User: The target is large ribosomal subunit protein eL30 from a Candidatus Bathyarchaeota archaeon: MSTVEISRSILNAVRTGRVYIGSKSTLKSVMFRRVRLVILAENTPKDLADSISYYCKLAGIPIYIYKGSSIELGRVCGKPFPVSALGIRDPGDSNILELVSMELG

The starting binder is a nanobody: QVQLVESGGGLVQPGGSLRLSCAASGFTVINQIMYWVRQAPGKGPEWLSHMLGGDDTTKYTDSVKGRFTISRDNAKNTLYLQMNSLKPDDTAVYYCVALLTVPESRAYWGQGTQVTVSS

Predicted starting complex, target first:
């Protein structure tokens, strides 16, 4: 499983699905149980990662750690800013849920 | 303890139908992302279909669209794959997969059930 394959799938999910981008939006979406999967950058600040992880565990929402920085994840999402976290509600046409399950299985 | 047990496989003629079942224990299928995956001899896994937790949202790979239907029975905590218009190329071991979070984010696989489509 290559980072390129996952990166393309994330962008496809952003374009065709329903995705919350950014740390505040993602945390809120987890607290309200609106998302199926959370993706964190490798360098997500510890306090934020711990908060998101706490609520994900309570809600039964899996977490995948993207193998790259928030700058790289931002570019993957097609954004001109760093992205420390995103929450996937609907993968759209992407196979992101399958690729992440392969990595986590 | 998390367990997934597939059943319903067997030998079937081309054009026939089978319904696979996946009995889940240790978690509730309604809340989890569930998948059907098959693996033919000498090939990598092919992710056929998923069903999202909490609603009826489903997705299928192109090779099975219109022929296979994923569903669940929440009262029986069971996931199903209805397979119609079966072809020899559908011969594979079929697995049920759940993406869970406890104790950590991990995909759990059943042991699989063999489907053989042959004259």
């Amino acid at each position: 499983m290559s980072t390129v394959e996952i990166s393309r799938s994330i962008l496809n999910a952003v374009r065709t699905g329903r995705v919350y981008i950014g740390s505040k939006s993602t945390l809120k979406s987890v607290m309200f149980r609106r998302v199926r999967l959370v993706i964190l950058a490798e360098n997500t600040p510890k306090d934020l990662a711990d908060s998101i992880s706490y609520y994900c565990k309570l809600a039964g929402i899996p977490i995948y750690i993207y193998k790259g920085s928030s700058i790289e994840l931002g570019r993957v999402c097609g954004k001109p800013f760093p992205v420390s976290a995103l929450g996937i509600r609907d993968p759209g046409d992407s196979n992101i849920l399958e690729l992440v399950s392969m990595e986590l299985g | 303890q998390v367990q997934l047990v597939e059943s319903g496989g067997g030998l079937v003629q081309p054009g026939g139908s089978l319904r696979l079942s996946c009995a889940a224990s240790g978690f509730t299928v309604i809340n989890q992302i569930m998948y059907w995956v098959r693996q033919a001899p000498g090939k990598g896994p092919e992710w056929l279909s998923h069903m999202l937790g909490g609603d009826d949202t489903t997705k299928y790979t192109d090779s099975v669209k219109g022929r296979f239907t994923i569903s669940r029975d929440n009262a029986k905590n069971t996931l199903y794959l209805q397979m119609n218009s079966l072809k020899p190329d559908d011969t594979a071991v079929y697995y049920c997969v759940a993406l869970l979070t406890v104790p950590e984010s991990r995909a759990y696989w059943g042991q699989g059930t063999q489907v053989t489509v042959s004259s």

Where do they meet?

Reply: The site includes the target's strand residues R36 and I63, the loop at G60 to P62, a loop from P91 to S94, and a helical stretch around L97 to L104. The nanobody faces it with all three CDRs and some framework. Numbering is sequential along each chain, with no antibody scheme. All structures and binding outcomes here are computed, and none is measured.

User: Could S105->A in CDR3 cost the binder some of its grip?

Reply: Yes, the predicted grip loosens. Serine rests against the target's P62 and hydrogen bonds to the backbone of I63. Alanine has no hydroxyl and only grazes I63 and L104, so the lost bond is a likely cause. The starting design remains the running best.

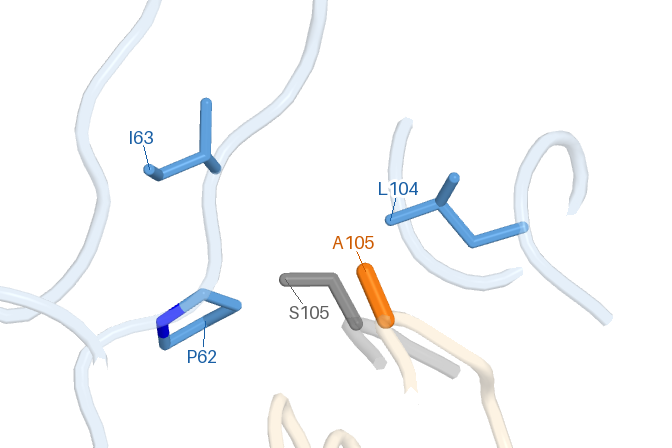
S105->A beside the target's P62, I63 and L104, with the old side chain gray, the new one orange and target residues blue. Each close-up shows one of several predicted models, with close polar atoms joined by dashes; the discussion ignores those that don't recur across predictions.

User: Does the G53->P variant, in CDR2, still hold onto the target as well as before?

Reply: Yes, and the prediction is even better. Proline keeps glycine's backbone hydrogen bond to the target's R36, and the binder's P103 gains a backbone bond to the target's K57. The ring may steady CDR2 in a useful shape. This becomes the running best.

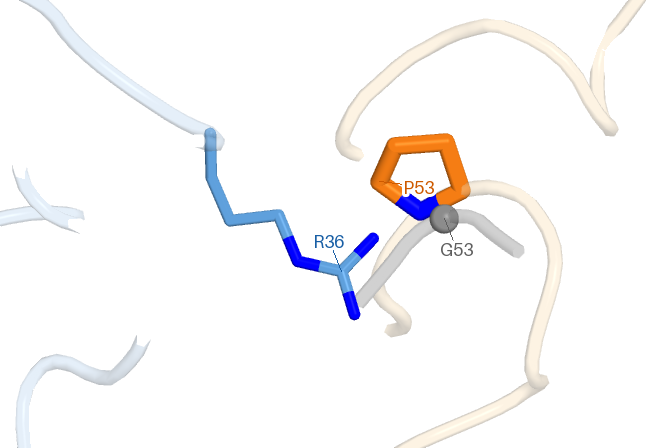
G53->P beside the target's R36.

User: Does the L99->F variant, in CDR3, lose affinity?

Reply: Yes, predicted affinity falls sharply. Leucine sits against the target's P62 and L104, whereas phenylalanine leaves no reliable binding arrangement. Both are hydrophobic, so the trouble may be the ring's size or shape. L99 stays.

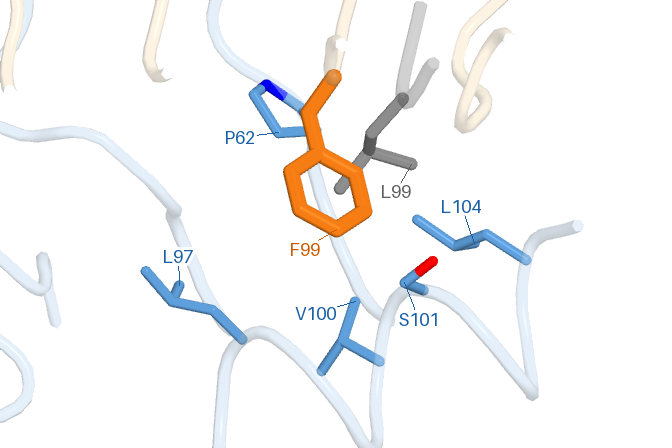
L99->F with the target's P62, L97, V100, S101 and L104.

User: Could V102->L in CDR3 weaken the grip?

Reply: No, the modelled grip stays about as before. Valine only brushes the target's K57, while the longer leucine lies against it. The binder's P53 also settles against the target's R36, and its K59 bonds to the target's D93 backbone, but its P103 loses the bond to K57. These shifts may cancel out, and the replacement is not kept.

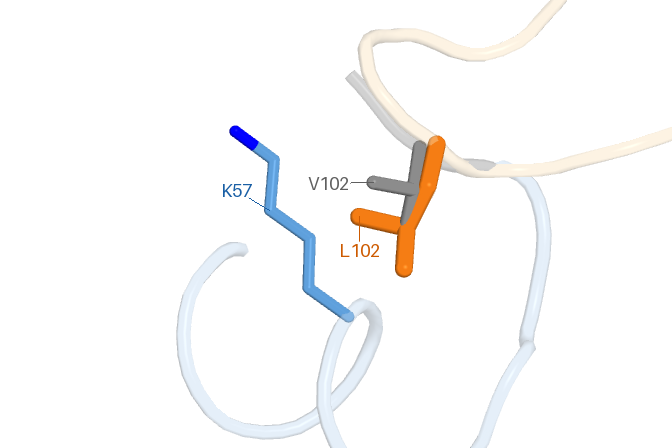
V102->L beside the target's K57.

User: With T101->K in CDR3, does the binder hold on as well as before?

Reply: No, it is predicted to hold on far less well. Threonine nestles against the target's G60, I61 and P62, and with lysine the complex becomes uncertain. A long, charged chain probably fits poorly so close to that loop. The running best is unchanged.

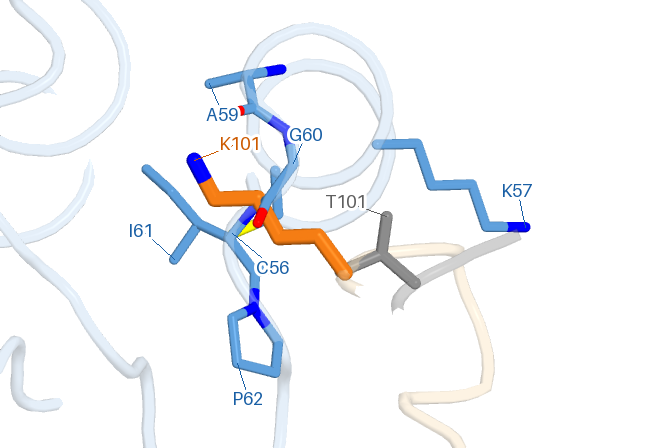
T101->K laid onto the earlier design's pose, with the target's C56, K57, A59, G60, I61 and P62.

User: Does the A107->R variant, also in CDR3, lose affinity?

Reply: Yes, much of the computed affinity is lost. Alanine touches the target's S101 and forms a backbone-to-backbone hydrogen bond with the target's L104. Arginine yields no dependable pose, perhaps because such a close approach leaves little room for a side chain. A107 stays.

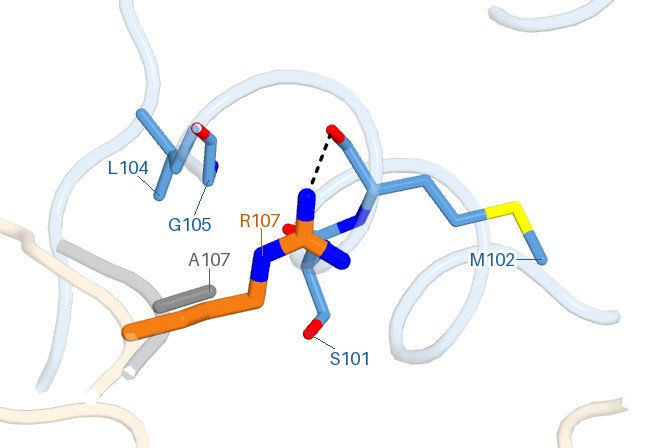
A107->R with the target's S101, M102, L104 and G105.

User: Could R106->I, next door, cost the binder some grip?

Reply: Yes, the predicted grip loosens greatly. Arginine has only glancing contact with the target's L104, yet with isoleucine the binder finds no convincing placement. The contacts do not explain so large an effect. R106 stays.

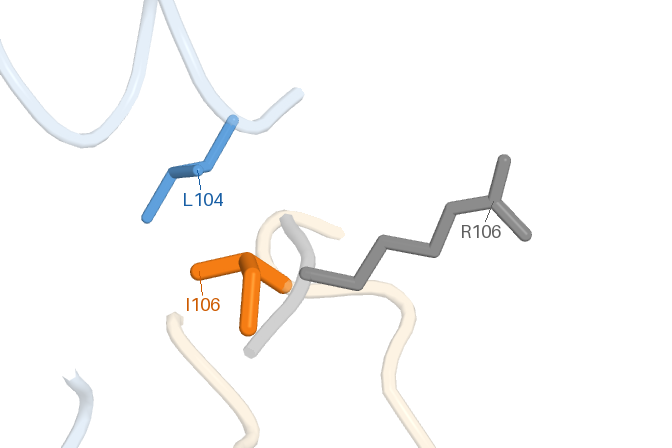
R106->I beside the target's L104.

User: Does the T101->V variant hold on as well as the running best?

Reply: Yes, about as well in the prediction. Valine has nearly threonine's shape and meets the same target residues, G60, I61 and P62, while the binder's P53 gains contact with the target's R36. Threonine's hydroxyl therefore seems dispensable. With no clear gain, valine is not carried forward.

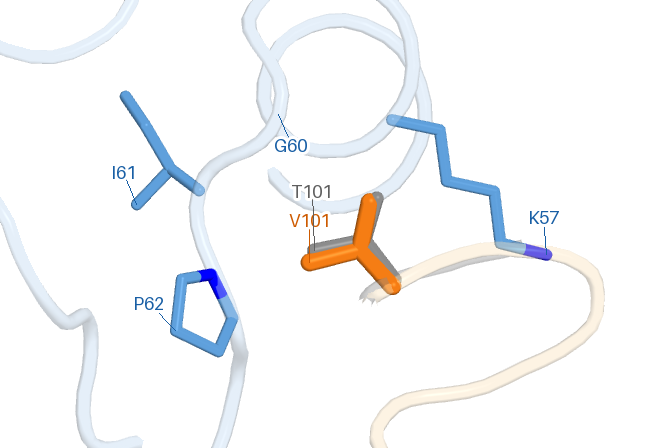
T101->V with the target's K57, G60, I61 and P62.

User: Does the Q32->N variant, in CDR1, lose affinity?

Reply: No, it gains predicted affinity. Glutamine just skims the target's G60, and the shorter asparagine makes no lasting contact with the target, so the contacts leave the gain unexplained. The running best now carries N32 and P53.

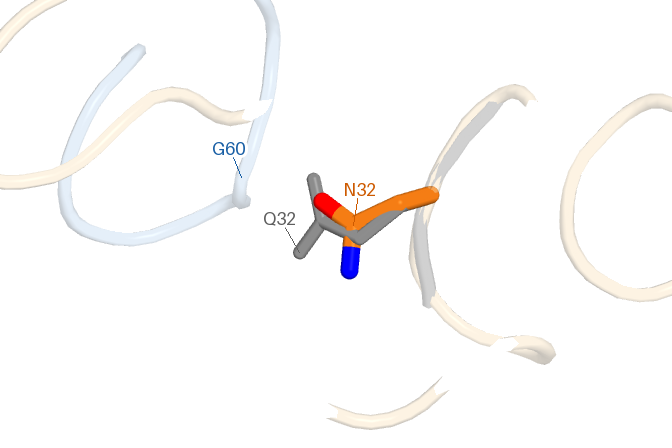
Q32->N near the target's G60.

User: Could T101->S loosen the binder's grip?

Reply: No, the modelled grip tightens. Serine keeps threonine's contacts with the target's G60, I61 and P62. In addition, the binder's V102 now leans on the target's K57, and its P53 on the target's R36. Dropping a methyl group may let CDR3 sit closer, which fits valine's tie and lysine's loss. This replacement joins the running best.

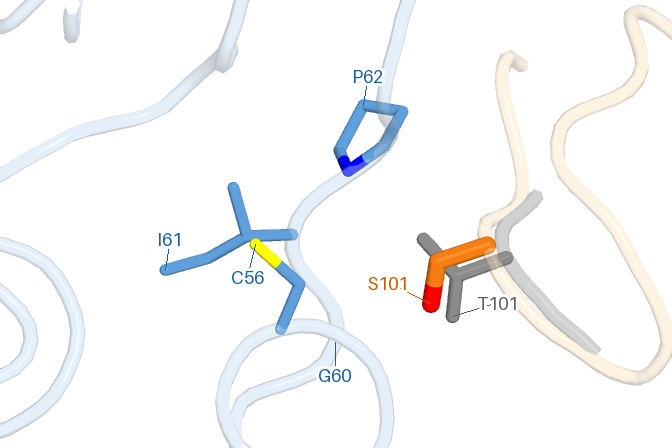
T101->S with the target's C56, G60, I61 and P62.

User: Does the A107->W variant still hold on as well?

Reply: No, the computed hold is far weaker. Alanine's contact with the target's S101 and its backbone bond to L104 give way to an unresolved pose. Tryptophan and arginine differ in chemistry but are both large, which points to crowding. Alanine is retained.

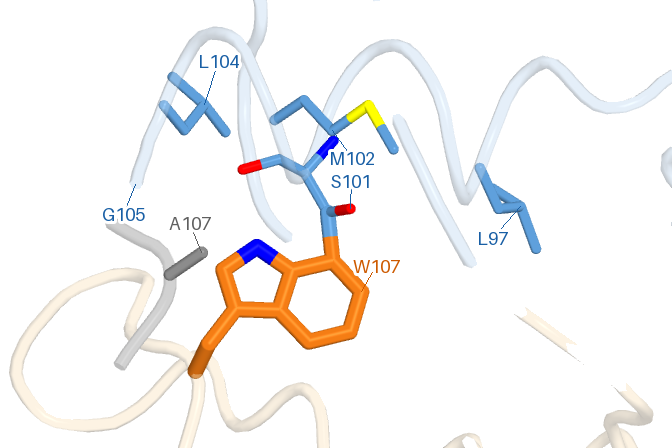
A107->W with the target's L97, S101, M102, L104 and G105.

User: Does the R106->W variant lose affinity?

Reply: Yes, predicted affinity drops steeply. Where arginine grazes the target's L104, tryptophan rests on the target's G105, so a firmer local contact does not ensure a better design. Since isoleucine also fares badly, arginine may support CDR3's shape or supply a useful charge, though the contacts show neither. It stays.

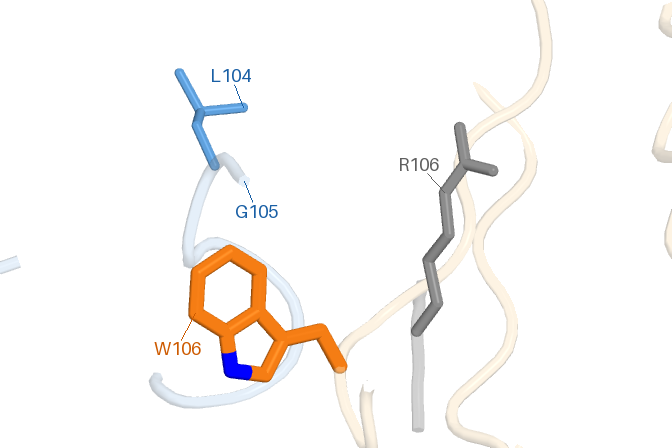
R106->W beside the target's L104 and G105.

User: Could Y35->W, at the end of CDR1, cost some grip?

Reply: No, the predicted grip is much the same. Both rings cover the target's L97, E98 and S101, but tryptophan hydrogen bonds to E98 where tyrosine bonds to the L97 backbone. The binder's W47 trades its hydrogen bond with the target's S101 for simple contact, while the binder's K59 and S101 gain bonds to the target's G92 and G60 backbones, respectively. Either aromatic seems to suit this helix face, and Y35 stays.

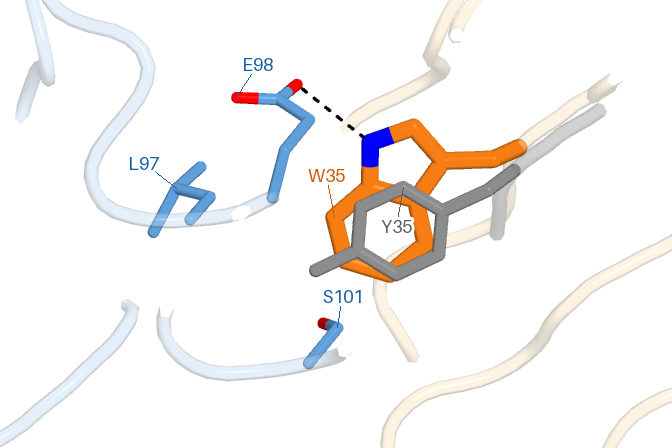
Y35->W with the target's L97, E98 and S101.

User: Does the I33->L variant, in CDR1, hold on as well as before?

Reply: Yes, it is expected to hold about equally well. Both isomers offer a hydrophobic surface to the target's L97. The hydrogen bond to the target's S101 passes from the binder's W47 to its Y35, with W47 still touching that serine. The running best keeps I33.

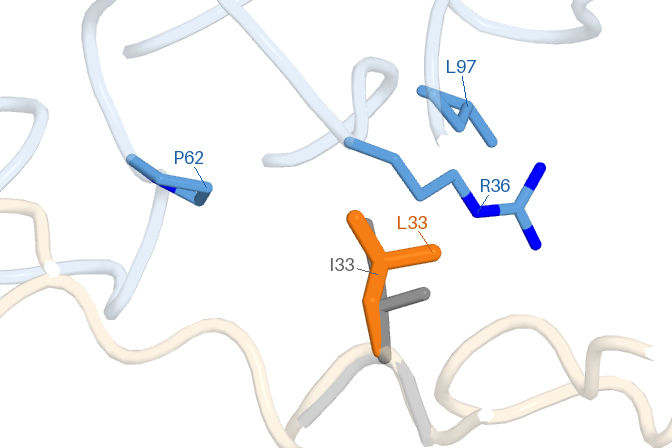
I33->L with the target's R36, P62 and L97.

User: Does the L99->G variant lose affinity?

Reply: Yes, the predicted loss is large. Glycine removes the side chain that touches the target's P62 and L104, and no trustworthy pose remains. It probably leaves a hydrophobic gap and makes CDR3 more flexible. The replacement is dropped.

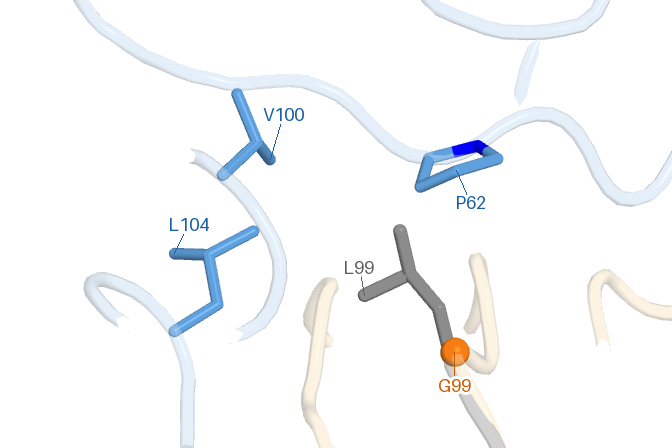
L99->G laid onto the earlier design's pose, with the target's P62, V100 and L104.

User: Could L99->R cost the binder some of its grip?

Reply: Yes, the computed grip is far looser. Arginine puts a charge where leucine meets the target's nonpolar P62 and L104, and the binder's placement becomes uncertain. Taken with phenylalanine and glycine, this suggests the spot needs both leucine's size and its hydrophobicity. L99 stays.

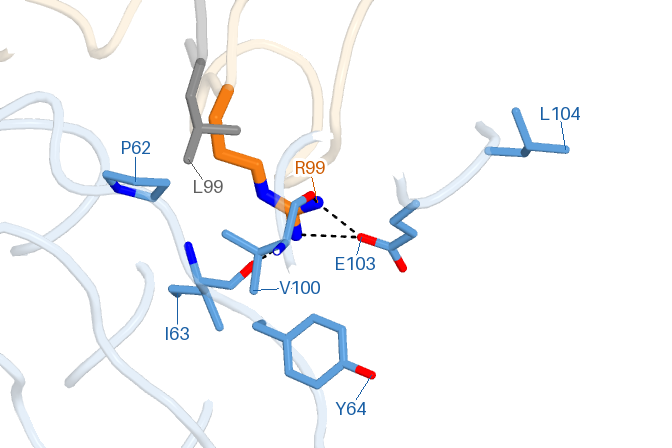
L99->R with the target's P62, I63, Y64, V100, E103 and L104.

User: Does the S105->G variant still hold on as well?

Reply: No, its predicted hold is much weaker. Serine lies against the target's P62 and I63 and bonds to the I63 backbone, while glycine merely brushes the target's L104. As with alanine, the missing hydroxyl is the likely cost, and extra flexibility may add to it. Serine is kept.

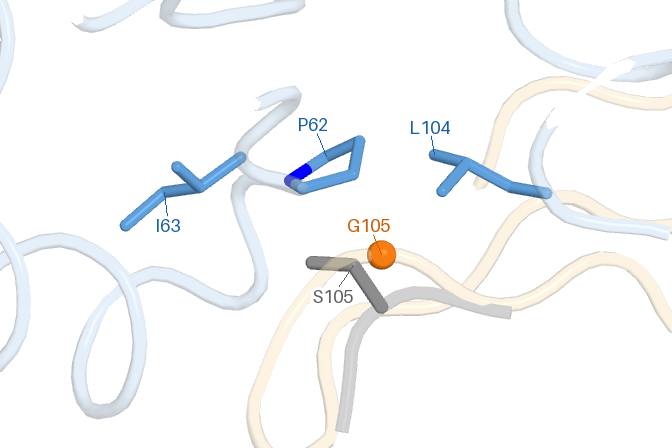
S105->G with the target's P62, I63 and L104.

User: Which design is best overall?

Reply: The one combining Q32->N, G53->P and T101->S is predicted to bind far better than the start, with a confidently modelled interface.

Its sequence is: QVQLVESGGGLVQPGGSLRLSCAASGFTVINNIMYWVRQAPGKGPEWLSHMLPGDDTTKYTDSVKGRFTISRDNAKNTLYLQMNSLKPDDTAVYYCVALLSVPESRAYWGQGTQVTVSS

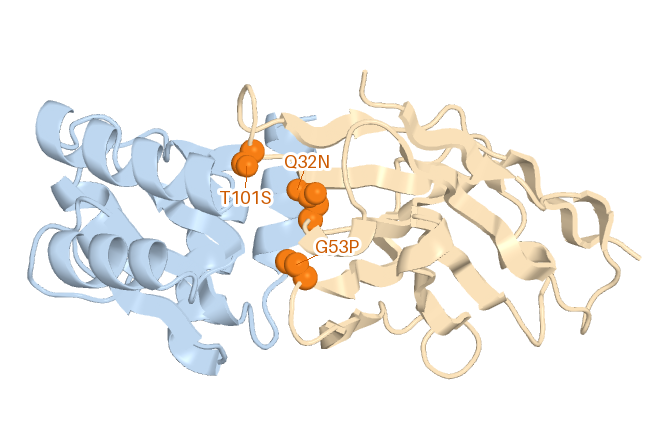
The whole final complex, with the target pale blue, the binder pale orange and side chains that differ from the start as orange spheres.

User: What does this target want from a binder?

Reply: The predictions favor a closely fitted CDR3. That means leucine at binder position 99 against the target's P62 and L104, and a small residue at 101, preferably serine, against the target's G60 to P62. They also favor serine at binder position 105 to bond with the target's I63 backbone, alanine at 107 for the close approach to the target's L104, and arginine at 106 despite its slight contact.

Elsewhere, they favor the binder's P53 by the target's R36, which also forms a salt bridge with the binder's D55, and the binder's N32 for reasons the contacts do not reveal. The binder's W47 and H50 meet the target's E98, and its K59 bonds to the target's D93 and S94 backbone, though replacements of those three and D55 are untested. There is modelled latitude for isoleucine or leucine at binder position 33, tyrosine or tryptophan at 35, and valine or leucine at 102.

The predictions argue against a ring, a charge or a gap at binder position 99, a long charged chain at 101, losing the hydroxyl at 105, hydrophobic replacements at 106, and bulk at 107.